Side chain by side chain: an antibody against an ACT domain

A tyrosine stands out on one helix of this target, an ACT domain-containing protein from Alphaproteobacteria. It belongs to a site where nonpolar side chains mix with arginines, a lysine and a glutamate.

The target sequence: MPAPSLTPPPPESRPTDPGRTACFAVLAEPDPASLPRVLELFAKRGLVPSSVQSRLFEPDETLHVDVQVPTLTRDESDYIARCLRAIPLVRQVLTSERHRALAEPQALIA

The starting binder, an antibody Fv: VH: EVQLVQSGAEVKKPGSSVKVSCKASGGTFRYSAFSWVRQAPGQGLEWMGAILPSLGYTNYAQKFQGRVTITADESTSTAYMELSSLRSEDTAVYYCARSGFIDDGFEYWGQGTLVTVSS VL: NFMLTQPHSVSESPGKTVTISCTRSSGSSSNFMVQWYQQRPGSAPTTVIDEDNKRPSGVPDRFSGSIDSSSNSASLTISGLKTEDEADYYCQSFDFSTPSTVFGGGTKLTVL

Predicted structure:
């Protein structure tokens, strides 16, 4: 099997919003397939997250997956969130963003 | 590479059922989505439903709800579509198609299975 | 619940350019992503455009797609038409609200 590319596509190959980092807070079933399935969605789009954190939150039996992806436009991150919500293992997706220049949060979208 | 090979043509009487198989080779069966799409003679493509084998998750088009059952057998890498209470308007070519996620486009298609419903 | 509308047929001469439209019904303001399939007589469909404008391996670069979400429209453009392009073409999108896959009615391309 050929090794996957570790380099993201050049910025000019898709629209980008420099300085914007999209943040996806994914609440999923505590199933062994949940984390791989969530990450595969980013891989399919040629995206390399800058951060992935996964924690099993035992009191409500949920898997919390926090994914951060730099340079995504709002339109692109909104679309990805809808795709994530279409994964049957995913209960909820909340989105937010960070800006390098201003560090201003945007309203969260479920 | 990835191939989807479907069962052979069938001739059925009205009121009976048909079950079409779709054997996948190459790629990962468990984490792919498999859809069934039919095409009546001279007509367009019509999505019937999908299954995600890893979860047993099924989703059916409203038109077929109650008549269609989609299943998968991971041990044989085979998806199935069963359509009951057949009518003459169910005469069509039935395709299986594979995608990564249920909302994806279909990257691979089976060769199609002609089902003829006649008295 | 939306529908995808395509012209029933289009025709054009070899070497020319044809554009096939796909219009999503009104009432949606969300992003519009569309796949395009080619179906030759007696054969299964094959993908010519995946999401907007991505071509799978083996699809000639004379096939291109575009989407204008603000007008709920998508287009498949085939330049340098060849007789081998004569086929039925379908657009397809996903309706997240139902959830379900939606196909357009199909367009018969004749190369005269």
């Amino acid at each position: 099997m050929p090794a996957p590319s570790l380099t993201p596509p050049p910025p000019e190959s898709r629209p980008t919003d420099p300085g914007r980092t999209a943040c996806f807070a994914v609440l999923a079933e505590p199933d062994p397939a949940s984390l791989p399935r969530v990450l595969e969605l980013f891989a399919k789009r040629g995206l390399v997250p800058s951060s992935v954190q996964s924690r099993l939150f035992e009191p409500d039996e949920t898997l919390h997956v926090d994914v951060q992806v730099p340079t995504l436009t709002r339109d692109e991150s909104d679309y990805i969130a809808r795709c994530l919500r279409a994964i049957p293992l995913v209960r909820q997706v909340l989105t937010s963003e960070r800006h390098r220049a201003l560090a201003e949060p945007q309203a969260l979208i479920a | 590479e990835v191939q989807l090979v479907q069962s052979g043509a069938e001739v059925k009487k009205p009121g009976s059922s048909v079950k079409v198989s779709c054997k996948a080779s190459g790629g990962t069966f468990r984490y792919s989505a498999f859809s069934w799409v039919r095409q009546a003679p001279g007509q367009g493509l019509e999505w019937m439903g999908a299954i995600l084998p890893s979860l047993g998750y099924t989703n059916y088009a409203q038109k077929f709800q109650g008549r269609v059952t989609i299943t998968a057998d991971e041990s044989t890498s085979t998806a199935y579509m069963e359509l009951s209470s057949l009518r003459s308007e169910d005469t069509a070519v039935y395709y299986c198609a594979r995608s990564g996620f249920i909302d994806d486009g279909f990257e691979y298609w089976g060769q199609g299975t002609l089902v003829t419903v006649s008295s | 619940n939306f529908m995808l509308t395509q012209p029933h047929s289009v025709s054009e001469s070899p070497g020319k350019t044809v554009t096939i439209s796909c219009t999503r019904s009104s009432g949606s303001s969300s992003n519009f992503m569309v796949q395009w399939y080619q179906q030759r007589p007696g054969s299964a469909p094959t993908t010519v455009i995946d999401e907007d404008n991505k071509r799978p391996s083996g699809v000639p670069d004379r096939f291109s797609g575009s989407i204008d979400s603000s007008s709920n429209s998508a287009s498949l453009t085939i330049s340098g038409l060849k007789t081998e392009d004569e086929a039925d073409y379908y657009c397809q999108s996903f309706d997240f609200s139902t959830p379900s896959t939606v196909f357009g009615g199909g367009t018969k391309l004749t190369v005269l």

Every structure and outcome here was computationally predicted, not measured. Numbering is sequential along each chain, and binder residues are marked heavy or light.

At the start, heavy Phe101 lay against the target's Arg37, Glu40, Leu41, Lys44 and Ile87, and light Phe96 against its Tyr79, Arg82, Cys83 and Ala86. The second heavy loop covered target Pro88, while heavy Asp104 and light Glu51 formed salt bridges with target Lys44 and Arg45, respectively.

Think of the first candidate, light Pro99→Arg, as a large upgrade to predicted binding. The proline had no stable contact, whereas the arginine hydrogen-bonded to the backbone of target Arg85. The gain may have come from a long polar side chain reaching the target, or from freeing the loop of proline's rigidity. This became the best design so far.

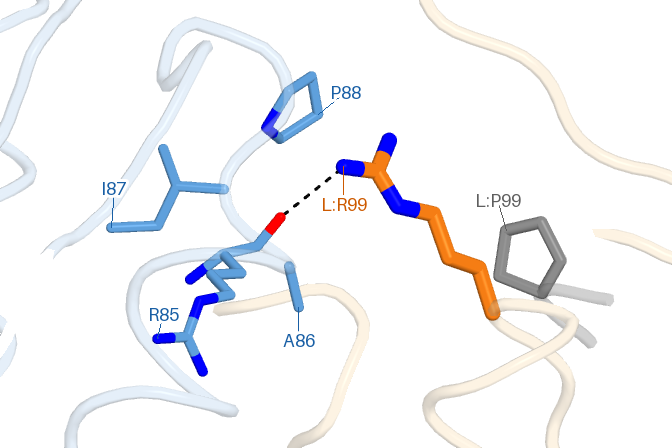
Light Pro99→Arg beside target Arg85 through Pro88, with the old side chain gray, the new one orange and the target blue. Throughout, dashed lines are the polar contacts of just the one model drawn; some don't hold up in repeat predictions, and the text doesn't count them.

The heavy Ile102→Pro + light Arg99→Ser candidate was predicted to be far less able to bind. Isoleucine had rested on target Ala86, which proline only grazed, and serine lost the hydrogen bond to target Arg85. Either loss could have mattered, and neither change was kept.

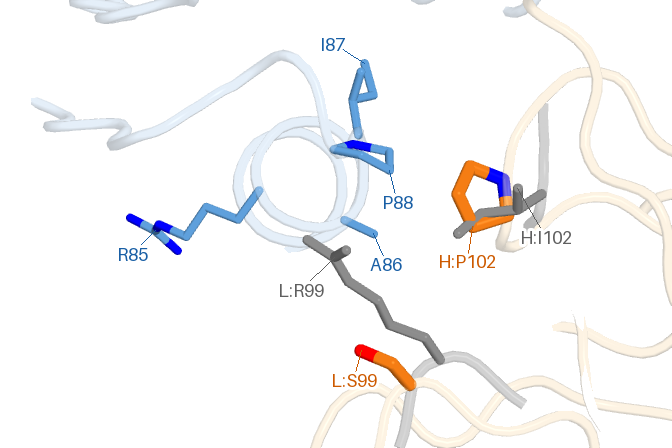
Light Arg99→Ser + heavy Ile102→Pro near target Arg85 through Pro88.

For heavy Ile102→Val + light Ser30→Trp, the computed effect on binding was strongly unfavorable. The original residues had touched target Ala86 and Arg82, respectively. This candidate could not be placed reliably on the target, so there were no new contacts to explain the drop.

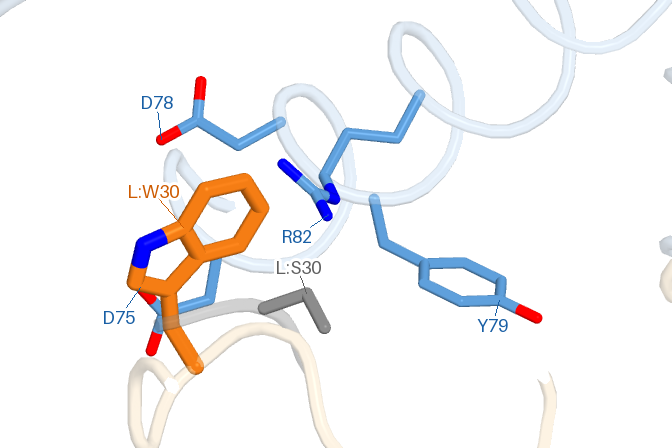
Light Ser30→Trp near target Asp75, Asp78, Tyr79 and Arg82.

With heavy Tyr57→Trp + heavy Gly100→Asp, predicted binding was down. Tryptophan sat on target Pro88, as tyrosine had. Aspartate preserved glycine's backbone hydrogen bond to target Arg37 but brought a negative charge close to target Glu40, making repulsion a plausible, though unisolated, cause.

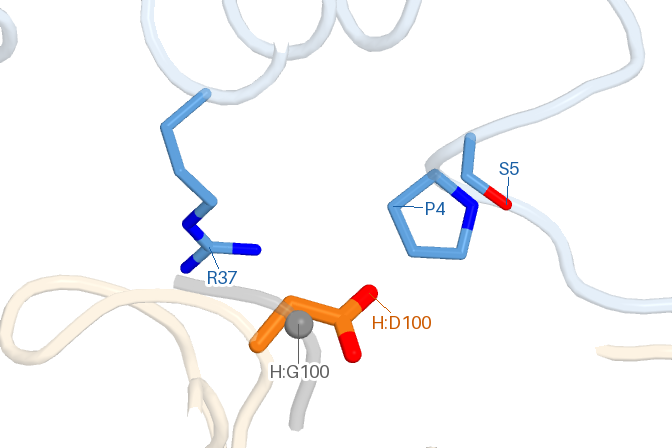
Heavy Gly100→Asp with target Pro4, Ser5 and Arg37.

Light Arg55→Met + light Phe96→Tyr amounted to a large downgrade in modelled binding. The arginine had made no lasting contact, while the phenylalanine had lain along the helix carrying target Tyr79. An added hydroxyl may have fitted poorly there, but without a trustworthy model of the complex that remained a guess.

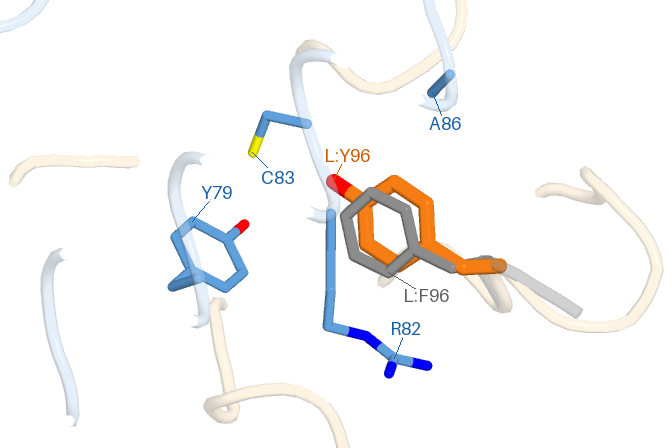
Light Phe96→Tyr, overlaid on the earlier design's pose, with target Tyr79, Arg82, Cys83 and Ala86.

The light Asn31→Phe + light Asn53→Phe candidate was expected to bind far less well. Light Asn31 had touched target Asp75 and Tyr79 and hydrogen-bonded to the Asp75 backbone, which a phenylalanine side chain cannot do. Light Asn53 had no regular partner. The new complex was too uncertain to show what either ring did.

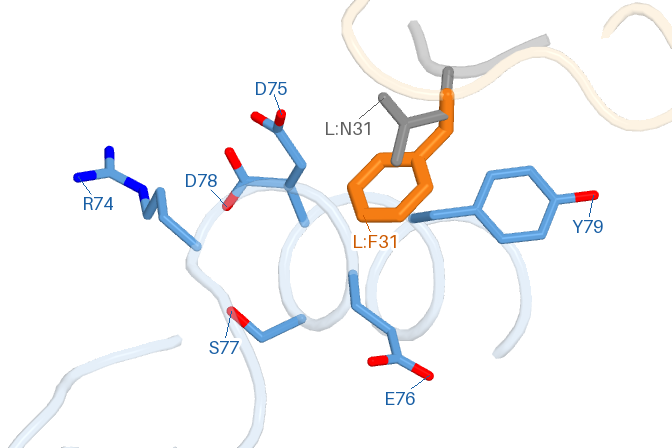
Light Asn31→Phe, overlaid on the earlier design's pose, beside target Arg74 through Tyr79.

The predicted effect of heavy Asp103→Phe + light Phe32→Ser on binding was favorable. Aspartate had only brushed target Cys83, but phenylalanine settled against target Leu41, Cys83 and Ala86, a nonpolar patch that probably suited a ring better than a charge. Light Ser32 just reached target Tyr79, where its predecessor had no consistent contact.

Nearby, light Met33 gained a backbone hydrogen bond to target Tyr79, while light Asn31 lost its bond to target Asp75 and its packing on Tyr79, and heavy Ile102 eased off target Ala86. Neither change could take sole credit, and both went into the new best design so far.

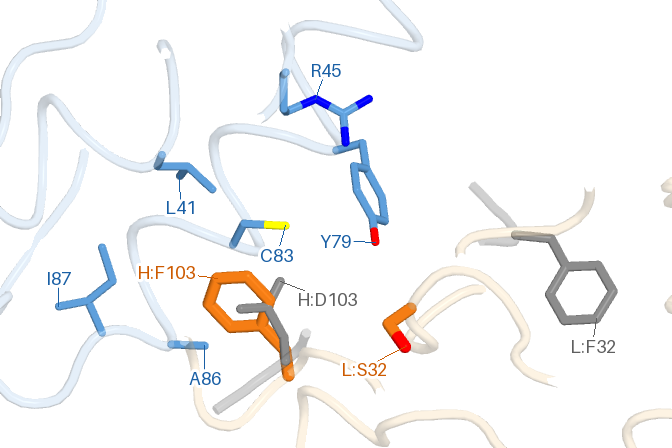
Heavy Asp103→Phe + light Phe32→Ser among target Leu41, Tyr79, Cys83 and Ala86.

For heavy Tyr57→Trp + light Phe96→Ile, the call was that predicted binding fell sharply. Tryptophan again stayed on target Pro88. Isoleucine held on to target Arg82 but gave up Tyr79, Cys83 and Ala86, suggesting that a smaller, branched side chain could not span the helix as the flat ring had.

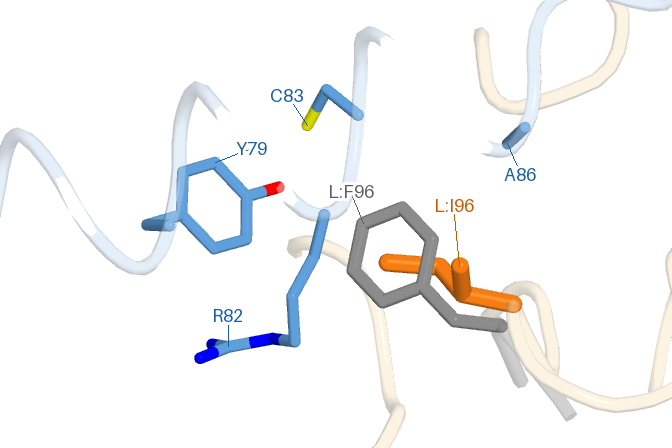
Light Phe96→Ile facing target Tyr79, Arg82, Cys83 and Ala86.

Think of heavy Tyr31→Phe + light Phe94→Gln as a steep downgrade to computed binding. The tyrosine had leaned on target Ala33 and made a backbone hydrogen bond to Arg37, and its replacement merely skimmed both. Light position 94 had no steady hold on the target before or after, so any effect there was presumably indirect. New packing of light Arg99 against target Ala86 did not compensate.

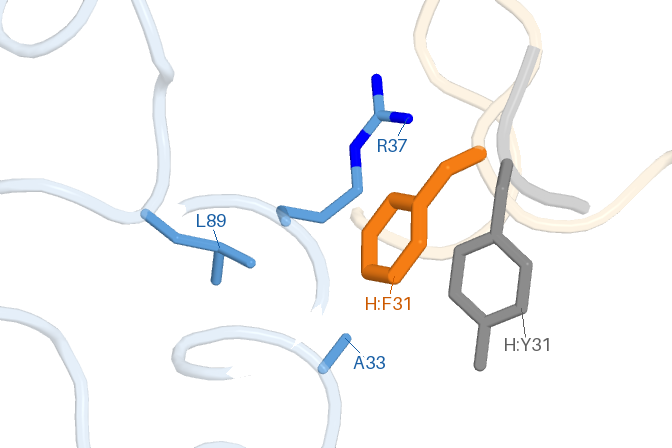
Heavy Tyr31→Phe near target Ala33, Arg37 and Leu89.

Light Met33→Leu + light Arg99→Trp was predicted to leave the antibody much less able to bind. Leucine still touched target Tyr79 but lacked the backbone hydrogen bond, and tryptophan traded the bond to target Arg85 for packing against Ala86. The antibody also shifted on the target, making the cost hard to assign.

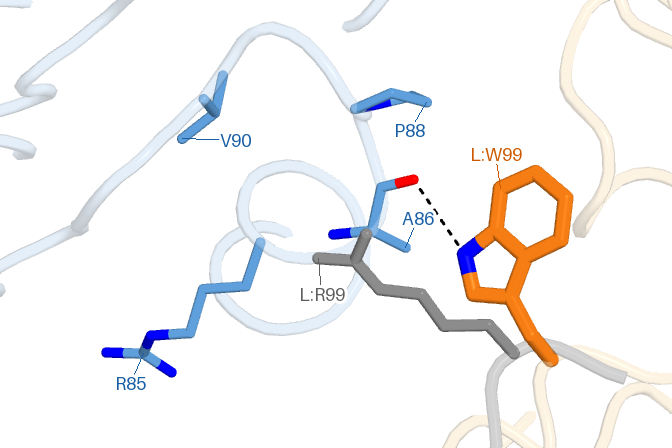
Light Arg99→Trp beside target Arg85, Ala86, Pro88 and Val90.

Heavy Tyr31→Asn + light Met33→Phe had an unfavorable effect on modelled binding. Asparagine kept the backbone bond to target Arg37 but let go of Ala33. Phenylalanine lay against target Arg45 and Tyr79 without methionine's backbone bond to the latter. The losses apparently outweighed the gains, which included a salt bridge from light Glu51 to target Arg45.

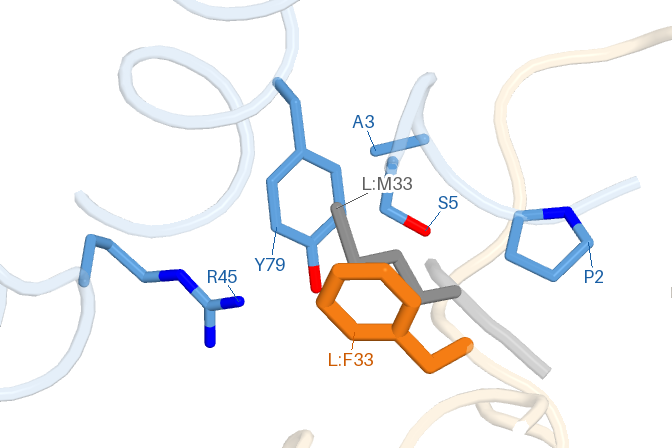
Light Met33→Phe with target residues including Arg45 and Tyr79.

With heavy Tyr31→Phe alone, predicted binding was about flat, and the change was not kept. Packing against target Ala33 disappeared but the backbone bond to Arg37 survived, so the hydroxyl seemed dispensable. This implicated light Phe94→Gln, alone or in combination, in the earlier steep drop. Perhaps light Phe94 supported the binding loops from within.

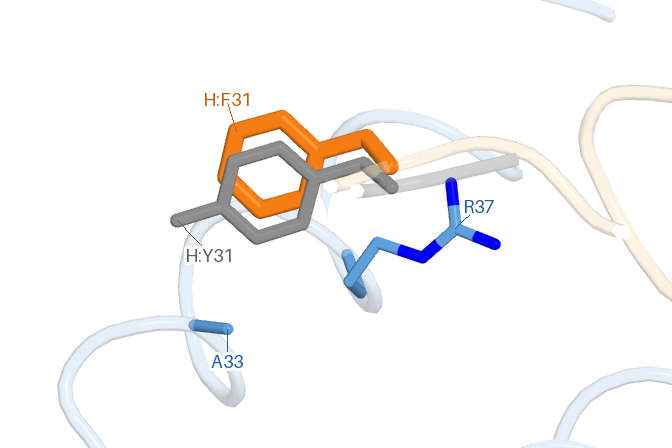
Heavy Tyr31→Phe beside target Ala33 and Arg37.

Heavy Ile102→Leu + light Phe96→Val came out as a major downgrade to expected binding. The isoleucine had been only in glancing contact with target Ala86, whereas the phenylalanine had covered target Tyr79, Arg82, Cys83 and Ala86. Losing that ring was a reasonable suspect, but no dependable structure emerged to check it.

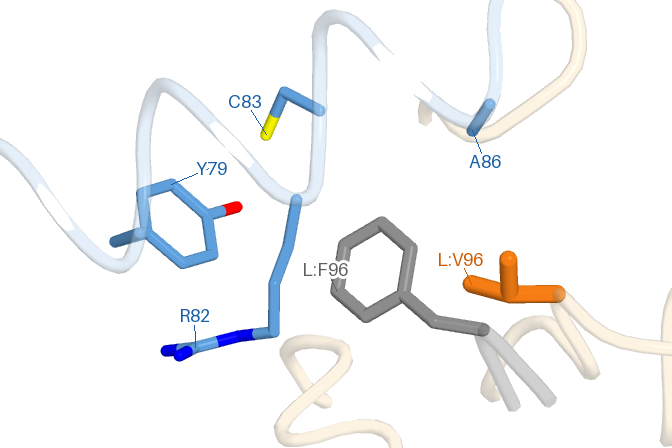
Light Phe96→Val, overlaid on the earlier design's pose, with target Tyr79, Arg82, Cys83 and Ala86.

The heavy Phe101→Trp candidate was computed to be far less able to bind. Tryptophan retained target Arg37 and Ile87 but lost Glu40, Leu41 and Lys44. As the only change, it was responsible for the drop, probably because the larger ring could not seat itself where phenylalanine had.

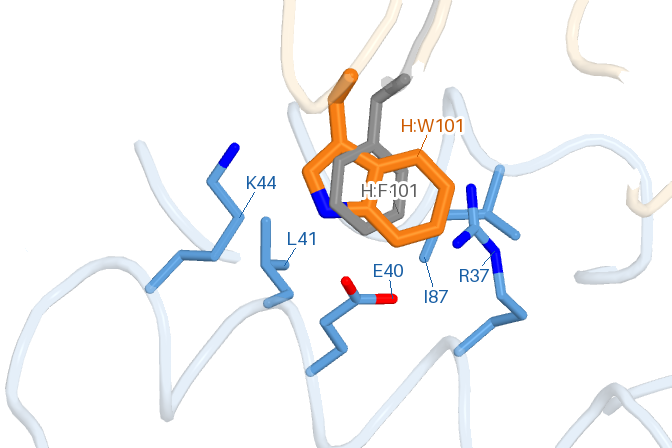
Heavy Phe101→Trp among target Arg37, Glu40, Leu41, Lys44 and Ile87.

For heavy Leu52→Val + light Arg99→Glu, the predicted effect on binding was favorable. The shorter valine drew back from target Pro88, and glutamate only brushed target Arg85 and Ala86, without arginine's hydrogen bond. Meanwhile, heavy Ile102 regained its packing on target Ala86.

These contacts did not readily explain the gain. A negative charge may have suited the neighborhood of target Arg85, although no salt bridge appeared. Arginine's hydrogen bond was evidently not essential, and both changes joined the best design so far.

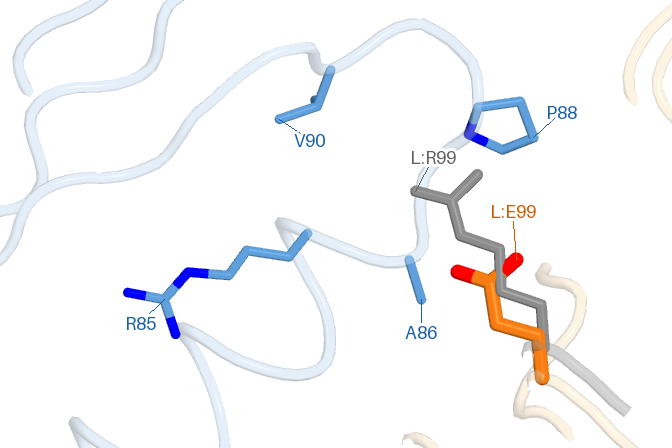
Light Arg99→Glu beside target Arg85, Ala86, Pro88 and Val90.

With light Ser30→Asp + light Phe96→Trp, predicted binding was down by a wide margin. Aspartate made fuller contact with target Arg82 than serine had, and tryptophan touched the same residues as phenylalanine. Elsewhere, light Met33 lost its backbone bond to target Tyr79, and target Arg45 gained a salt bridge with light Glu51 but also a like-charged neighbor in light Lys54. The bulkier ring may have nudged the light chain out of place, though neither change was tested alone.

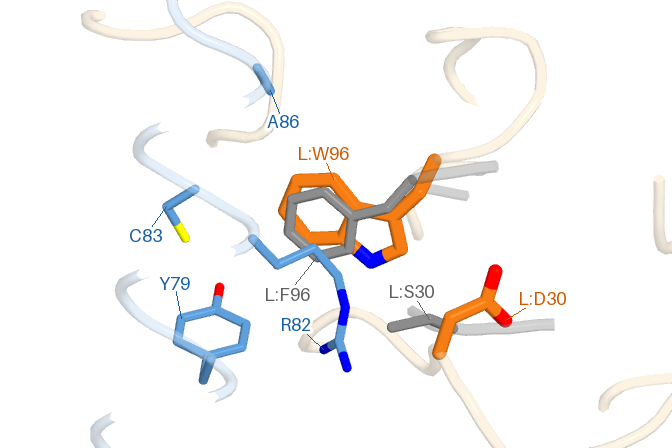
Light Phe96→Trp + light Ser30→Asp with target Tyr79, Arg82, Cys83 and Ala86.

The best design overall carried heavy Leu52→Val + heavy Asp103→Phe + light Phe32→Ser + light Pro99→Glu. It was predicted to bind far better than the start, with a confidently modelled interface.

Its sequence: VH: EVQLVQSGAEVKKPGSSVKVSCKASGGTFRYSAFSWVRQAPGQGLEWMGAIVPSLGYTNYAQKFQGRVTITADESTSTAYMELSSLRSEDTAVYYCARSGFIFDGFEYWGQGTLVTVSS VL: NFMLTQPHSVSESPGKTVTISCTRSSGSSSNSMVQWYQQRPGSAPTTVIDEDNKRPSGVPDRFSGSIDSSSNSASLTISGLKTEDEADYYCQSFDFSTESTVFGGGTKLTVL

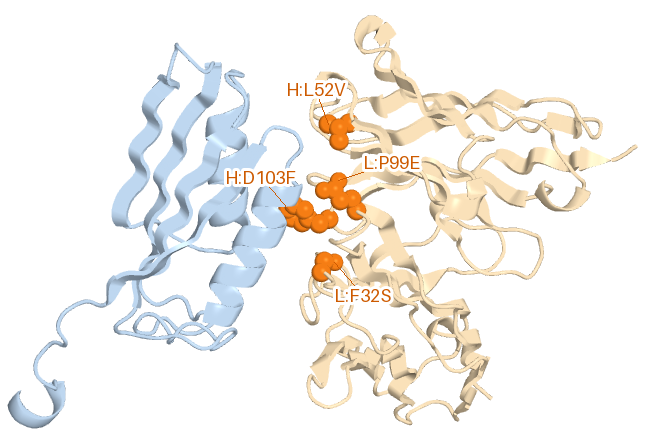
The whole final complex, with the target pale blue, the binder pale orange and side chains that differ from the start as orange spheres.

Against this target, the predictions favored an interface built on phenylalanines: heavy Phe101 against target Arg37, Glu40, Leu41 and Ile87, heavy Phe103 on target Leu41, Cys83 and Ala86, and light Phe96 along the target's Tyr79 helix. Heavy Leu55 and Tyr57 added nonpolar cover for target Pro88, as heavy Ile102 did for Ala86. Backbone hydrogen bonds tied heavy Tyr31 and Gly100 to target Arg37, and light Met33 to target Tyr79. The acidic heavy Asp104 and light Glu51 paired with target Lys44, and light position 99 did best with a long polar side chain.

The clearest things to avoid were tryptophan at heavy 101 and proline at light 99. With less certainty, because the changes came in pairs, the predictions also disfavored an acid near target Glu40 and replacing heavy Ile102 or light Met33, Phe94 or Phe96. They favored rings that fitted the nonpolar patches without crowding, with polar contacts around them.